The target is a beta-lactamase from Snodgrassella, possibly a single domain of it.

Target sequence: MYSDGLGVKQDYEQAAKYFHLAAEQGNVTAQFNLGVYYRYGYGIKQNYKKALSYYQLAAEQGNIIAQYNLGVIYI

Starting antibody Fv, with heavy (HC) and light (LC) chains each numbered sequentially: VH: EVQLVQSGAEVKKPGESLRISCKGSGYNFRLYPIEWVRQMPGKGLEWMGDIFSSISLKNYSPSFQGHVTISADKSISTAYLQWSSLKASDTAMYYCARAYNIWIDGLAYWGQGTLVTVSS VL: DIVMTQTPLSLPVTPGEPASISCKSSQSLLDKSYGRNDLTWYLQKPGQSPQLLIYWANKRFSGVPDRFSGSGSGTDFTLKISRVEAEDVGVYYCQNDYEEPYTFGQGTKLEIK

Co-folded model of the target and the binder:
């Protein structure tokens, strides 16, 4: 039986896969969440370039939190 | 269709400044970093760095940090590579490139290259 | 920095015969979350810009003939051409897409002999 920390890792990995599927279908929240996951390495290897691209994609569709996160990364 | 069109070849002397350009079209320029790759005469490819134009966030390979400046003007979908003082060792072909899409790795779209020749 | 080492550096081939190019990385390129290797192959034909051949070590890019295949995992990768054609002449590069700097191998020049 794995620890609570390992269970959290599995949840992130599964969530990342579902967000990717939804993001490919145009779901703006999933695109934003993939941005967060790539930024911090949740359930996927950290990748700032992909994080920025997903944030930009979500931000251009009106996601206010993605707009904020682009600003925070800039600073 | 995605296109990256670079500025023309340059012949310069050591100590001169230079800015070359890469203009993207056929896609939302703000969604993708523009990546710069150097190829010295008879040599292989070297990743120099990239820029995410939306917030002007740039990253450099350590080998190029402090030696060139990467910049962009998102209003005209153009990325730049700039030297304040060229050296003969800067003689090379310079490519800009972009990934296929956000998900898939790999540089699918390449500019035609800008040949920079620096000689006395 | 991840060092990418290609062998051979020069590869003369008779048309119609197979070719094989090795690429080794100084550390693993395996993204364990997805079971994917962040290794990319390019071809630079004479006088042209590089073109994408293989991504994630073993996935052919759109329009790439099926005589090209990629394999390997971790630190050891191979590009194979099952039957070399004249249009395959050029320099082949592997690239680390795992972490910055995204380093290339030295290149393998494929020539018809």
């Amino acid at each position: 039986m794995y620890s609570d920390g390992l269970g959290v890792k599995q949840d992130y990995e599964q969530a990342a896969k579902y967000f990717h599927l939804a993001a490919e279908q145009g779901n703006v929240t999933a695109q934003f969440n993939l941005g967060v996951y790539y930024r911090y390495g949740y359930g996927i290897k950290q990748n700032y370039k992909k994080a920025l691209s997903y944030y930009q994609l979500a931000a251009e569709q009106g996601n206010i939190i993605a707009q904020y996160n682009l600003g925070v990364i800039y600073i | 269709e995605v296109q990256l069109v670079q500025s023309g070849a340059e012949v310069k002397k050591p100590g001169e400044s230079l800015r070359i350009s890469c203009k993207g079209s056929g896609y939302n320029f703000r969604l993708y970093p523009i990546e710069w790759v150097r190829q010295m005469p008879g040599k292989g490819l070297e990743w120099m760095g990239d820029i995410f134009s939306s917030i002007s966030l740039k990253n450099y390979s350590p080998s190029f940090q402090g030696h060139v400046t990467i910049s962009a003007d998102k209003s005209i979908s153009t990325a730049y590579l700039q030297w304040s003082s060229l050296k003969a060792s800067d003689t090379a072909m310079y490519y800009c490139a972009r990934a296929y899409n956000i998900w898939i790795d790999g540089l699918a779209y390449w500019g035609q290259g800008t040949l920079v020749t620096v000689s006395s | 920095d991840i060092v990418m080492t290609q062998t051979p550096l020069s590869l003369p081939v008779t048309p119609g015969e197979p070719a094989s190019i090795s690429c080794k990385s100084s550390q693993s390129l395996l993204d364990k979350s997805y079971g994917r290797n962040d290794l990319t192959w390019y071809l630079q034909k004479p006088g042209q810009s590089p073109q994408l051949l293989i991504y994630w070590a073993n996935k052919r890019f759109s329009g790439v003939p099926d005589r090209f295949s990629g394999s390997g995992s971790g630190t050891d990768f191979t590009l194979k051409i099952s039957r070399v054609e004249a249009e395959d002449v050029g320099v082949y590069y592997c690239q680390n897409d795992y972490e910055e700097p995204y380093t290339f191998g030295q290149g393998t020049k494929l020539e018809i002999k």

All structures here are computed, and the effects on binding are predictions that no experiment has tested.

The first mutant, with leucine in place of HC Asp105, is expected to leave affinity essentially unchanged. The salt bridge to target Lys50 gives way to packing against the same lysine, and HC Trp103 loses its hydrogen bonds to target His20 and Lys50. The new packing may offset these losses. The starting design remains the template.

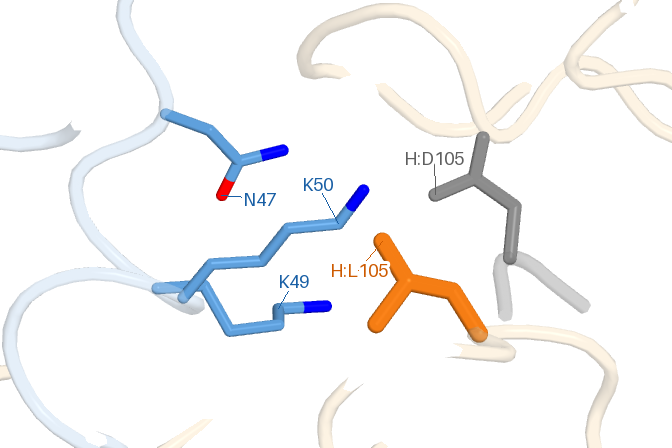
Leucine in place of HC Asp105 near target Lys50, with the old side chain gray, the new one orange and target residues blue. Dashes in these pictures mark polar contacts in a single prediction; the text counts only contacts that most of the models share.

Glutamine in place of both HC Leu31 and HC Ser54, with glutamate in place of HC Asp50, is expected to reduce affinity. In the template, the leucine rests on target Gln56 and Leu57, the serine hydrogen-bonds to Gln56, and the aspartate pairs with target Lys49. The mutant cannot be placed reliably, and the three effects cannot be separated.

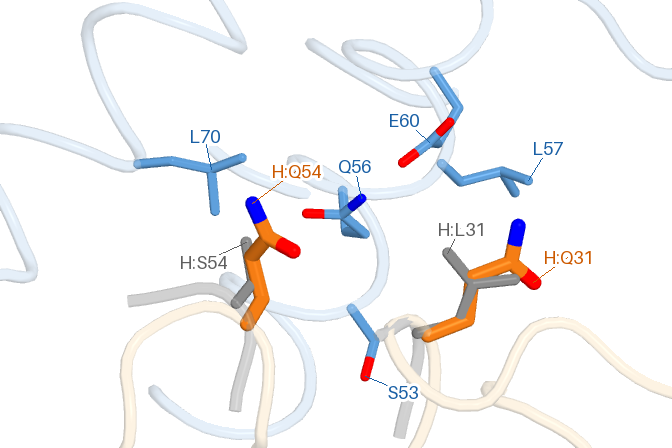
Glutamines in place of HC Leu31 and Ser54 near target Gln56 and Leu57.

Phenylalanine in place of HC Pro33 is expected to enhance affinity. The proline in this CDR-H1 position touches only target Lys49, whereas the aromatic ring also reaches target Leu52, probably burying more nonpolar helix surface. This mutant becomes the template.

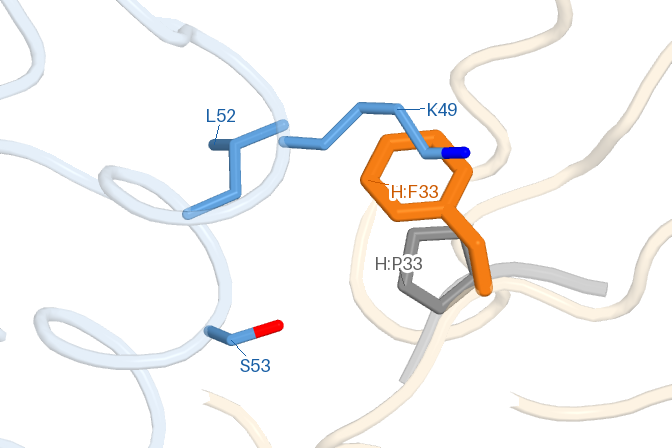
Phenylalanine in place of HC Pro33 beside target Lys49 and Leu52.

With isoleucine in place of HC Arg30, aspartate in place of HC Leu31 and glutamine in place of HC Asp50, affinity is expected to fall sharply. No dependable binding pose emerges. The substitutions remove the charge paired with target Lys49 and alter two side chains that lie against target Gln56, and any of them could contribute.

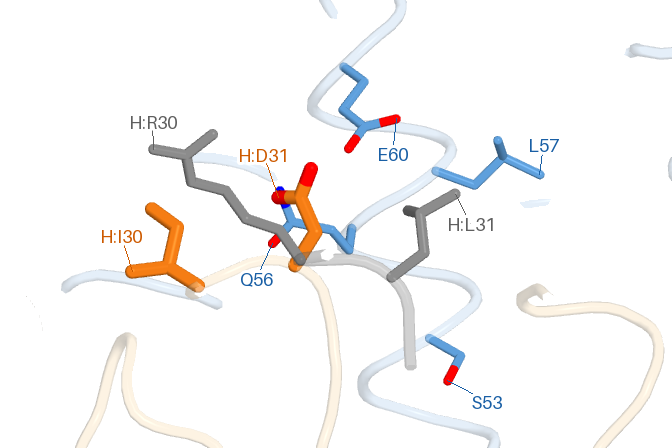
Isoleucine and aspartate in place of HC Arg30 and Leu31 near target Gln56 and Leu57.

Lysine in place of HC Asp50, on its own, is expected to reduce affinity greatly. The modeled pose is uncertain, but exchanging this CDR-H2 carboxylate for an amine removes the salt bridge to target Lys49 and would bring like charges together.

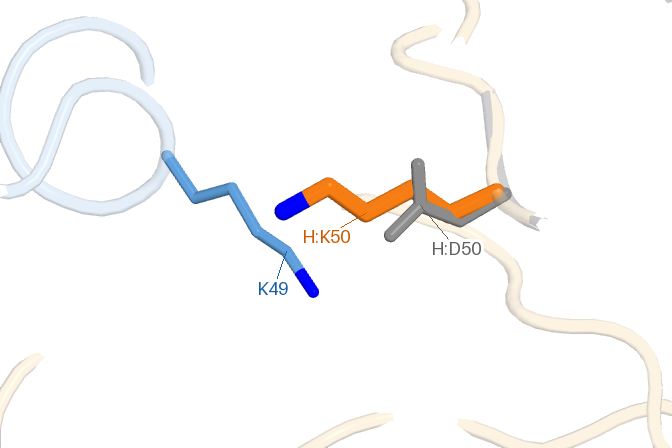
Lysine in place of HC Asp50, overlaid on the template pose near target Lys49.

For valine in place of HC Phe52, a large reduction in affinity is expected. The CDR-H2 ring spans target Leu52, Ser53 and Gln56. Although the mutant has no reliable pose, valine is presumably too small to cover this stretch of helix.

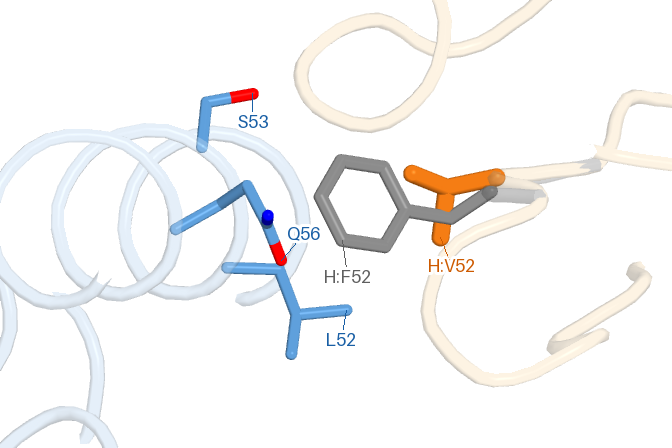
Valine in place of HC Phe52, overlaid on the template pose near target Leu52, Ser53 and Gln56.

Valine in place of HC Ile55 is expected to have little effect on affinity. It keeps the contact with target Tyr74 and trades target Leu52 and Ile73 for Leu70, while HC Leu57 gains a contact with target Tyr48. This hydrophobic patch seems to accept either branched side chain. The template keeps isoleucine.

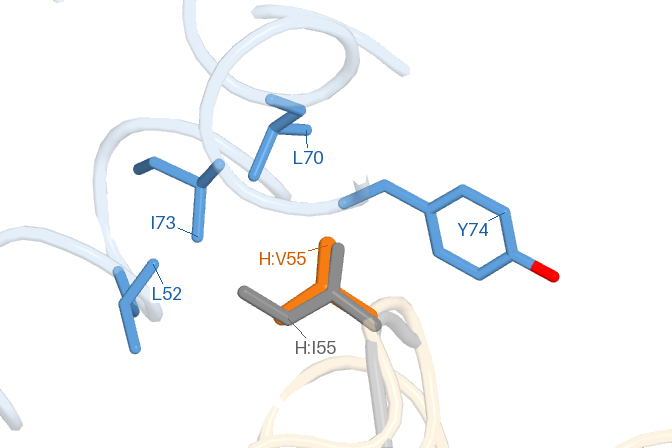
Valine in place of HC Ile55 among target Leu52, Leu70, Ile73 and Tyr74.

Affinity is expected to stay about the same with proline in place of LC Glu100. The CDR-L3 glutamate only grazes target Lys49, and proline makes no persistent contact, so there appears to be little to lose. The substitution is not retained.

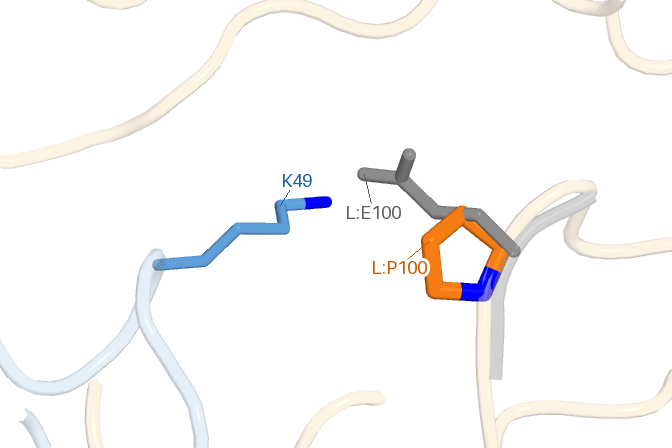
Proline in place of LC Glu100 near target Lys49.

A mutant with glutamine in place of HC Glu35 and tyrosine in place of both HC Asp50 and HC Ile102 is expected to lose much of its affinity. Both acids form salt bridges with target Lys49 in the template, and the isoleucine lies against target Ser53 and Tyr54. Lost charge pairing or added bulk could be responsible, but the pose is too uncertain to tell.

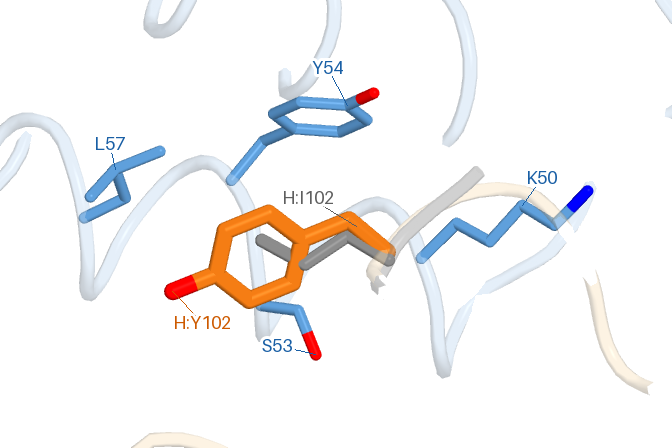
Tyrosine in place of HC Ile102, overlaid on the template pose near target Ser53 and Tyr54.

Combining valine in place of HC Asp50, tyrosine in place of LC Ser33 and histidine in place of LC Tyr98 is expected to reduce affinity severely. The original LC residues hold the target loop from Gly43 to Lys45 through packing and backbone hydrogen bonds. The mutant yields no trustworthy pose, and because it also removes an acid from target Lys49, the LC substitutions cannot be judged separately.

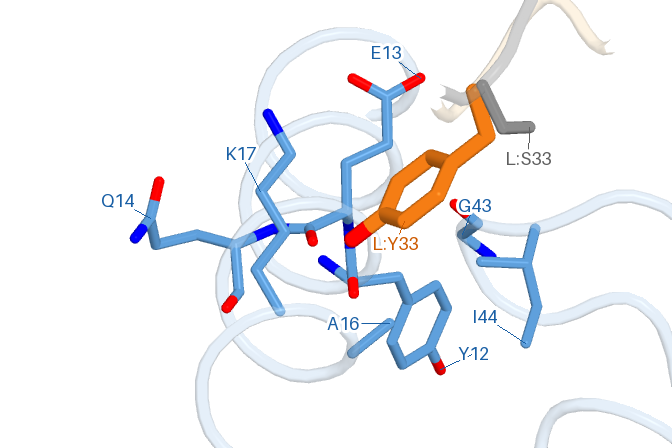
Tyrosine in place of LC Ser33, overlaid on the template pose near target Gly43 and Ile44.

Tyrosine in place of HC Leu57 is expected to enhance affinity substantially. The CDR-H2 leucine makes only marginal contact with target Leu52, while the larger ring lies against both Leu52 and target Tyr48. This fuller hydrophobic coverage apparently outweighs the loss of HC Trp103's hydrogen bond to target His20 and its packing against target Tyr38. The mutant is the new template.

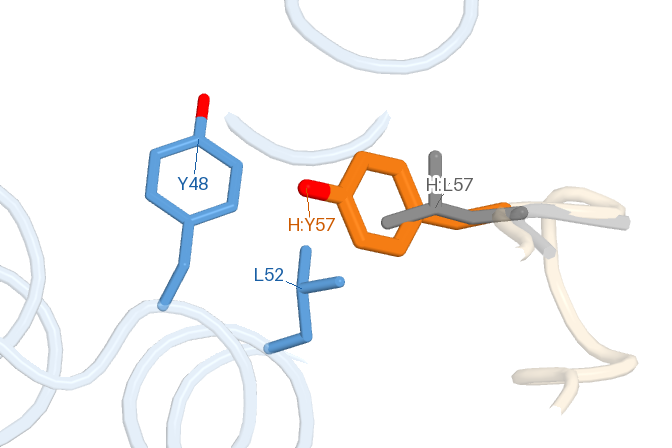
Tyrosine in place of HC Leu57 beside target Tyr48 and Leu52.

A reduction in affinity is expected from serine in place of HC Arg30. The long arginine side chain lies along target Gln56, whereas serine only brushes Gln56 and target Glu60, which suggests that this position needs reach. Arginine stays.

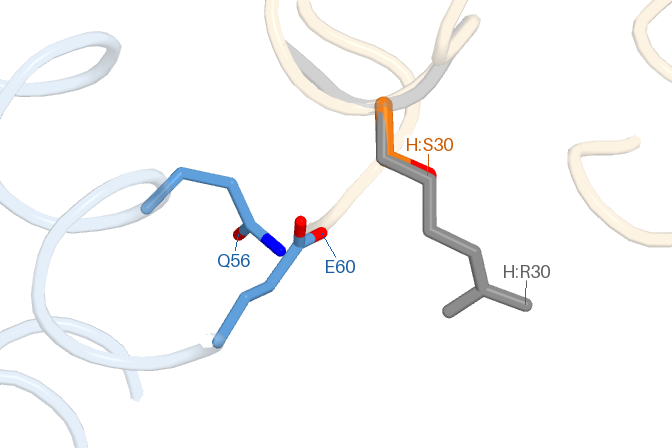
Serine in place of HC Arg30 near target Gln56 and Glu60.

Together, aspartate in place of HC Trp103, alanine in place of HC Gly106 and threonine in place of LC Ser33 are expected to enhance affinity. Where the CDR-H3 tryptophan packs against target His20, aspartate hydrogen-bonds to both His20 and target Tyr54, and it preserves the backbone hydrogen bond to target Lys50. Threonine keeps the contact with target Ile44 and restores a hydrogen bond to the target Gly43 backbone, and LC Tyr34 now packs against and hydrogen-bonds to His20. The alanine has no lasting target contact. The richer polar network may explain the gain, though no single substitution can be credited. All three enter the template.

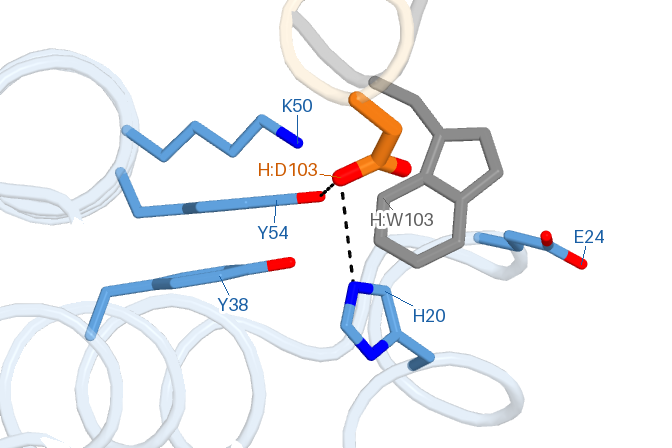
Aspartate in place of HC Trp103 near target His20, Lys50 and Tyr54.

Tryptophan in place of HC Ile102 is expected to reduce affinity markedly. It keeps the contacts with target Ser53 and Tyr54 and adds target Leu57, so the contacts alone do not explain the loss. The indole may be too bulky for this CDR-H3 position, and isoleucine is kept.

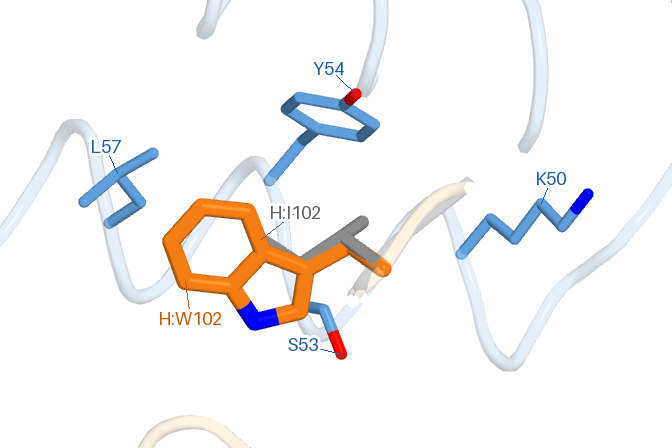
Tryptophan in place of HC Ile102 near target Ser53, Tyr54 and Leu57.

Lysine in place of HC Arg30, valine in place of HC Ile55 and asparagine in place of LC Glu99 are jointly expected to make little difference to affinity. Lysine reproduces the arginine's packing against target Gln56 and the salt bridge it makes to target Glu60 in this template. Valine again shifts toward target Leu70, and asparagine adds a hydrogen bond to target Lys45 where glutamate has no stable contact. The template is unchanged.

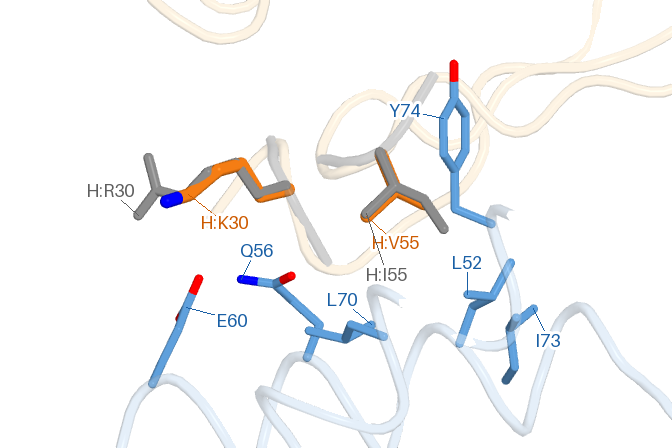
Lysine and valine in place of HC Arg30 and Ile55 near target Glu60, Leu70 and Tyr74.

No appreciable change in affinity is expected with valine in place of HC Leu31. The contact with target Gln56 is lost, but the backbone hydrogen bond to target Ser53 and the packing against target Leu57 persist and seem sufficient. Leucine is retained.

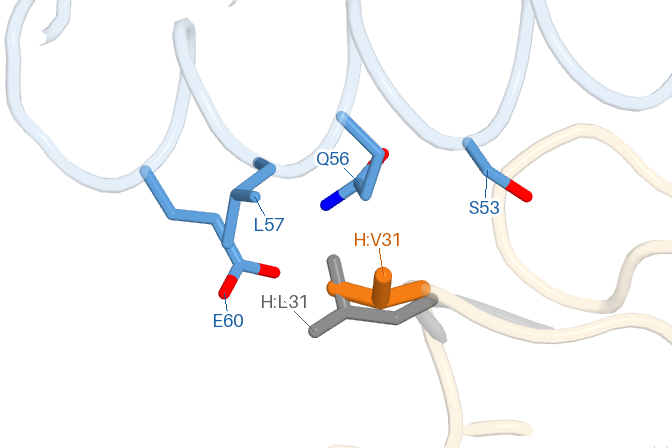
Valine in place of HC Leu31 near target Ser53, Gln56 and Leu57.

The best design carries HC Phe33, Tyr57, Asp103 and Ala106 together with LC Thr33. Its interface is modeled with confidence, and its affinity is expected to be greatly enhanced over that of the starting design.

Final sequence: VH: EVQLVQSGAEVKKPGESLRISCKGSGYNFRLYFIEWVRQMPGKGLEWMGDIFSSISYKNYSPSFQGHVTISADKSISTAYLQWSSLKASDTAMYYCARAYNIDIDALAYWGQGTLVTVSS VL: DIVMTQTPLSLPVTPGEPASISCKSSQSLLDKTYGRNDLTWYLQKPGQSPQLLIYWANKRFSGVPDRFSGSGSGTDFTLKISRVEAEDVGVYYCQNDYEEPYTFGQGTKLEIK

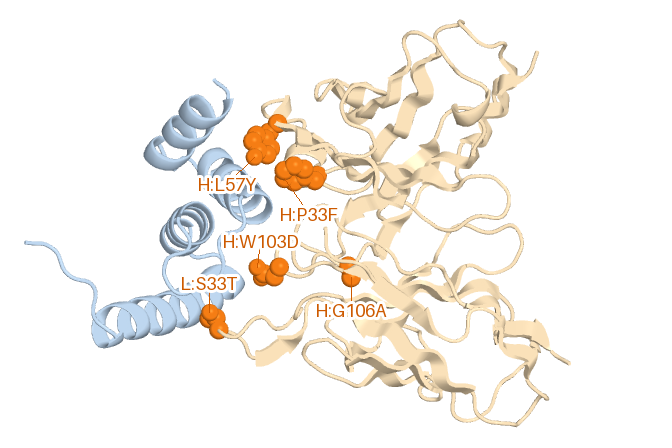
The final complex, with the target pale blue, the binder pale orange and side chains that differ from the start as orange spheres.

The predictions favor a binder that covers the target helix around Leu52 with aromatic rings at HC positions 33, 52 and 57, and that meets target Lys49 with the acids HC Glu35 and Asp50. They also favor a long, basic side chain at HC position 30 for target Gln56 and Glu60, and moderate aliphatic side chains at HC positions 31, 55 and 102. HC Asp103 and LC Thr33 are favored as part of a set, supplying hydrogen bonds to target His20, Tyr54 and the Gly43 backbone. HC Asp105 and LC Glu100 appear more tolerant of change. The models argue against shrinking HC Phe52 or Arg30, placing tryptophan at HC position 102, and replacing HC Asp50. Every mutant lacking that aspartate has lower predicted affinity, although only the charge reversal is tested alone.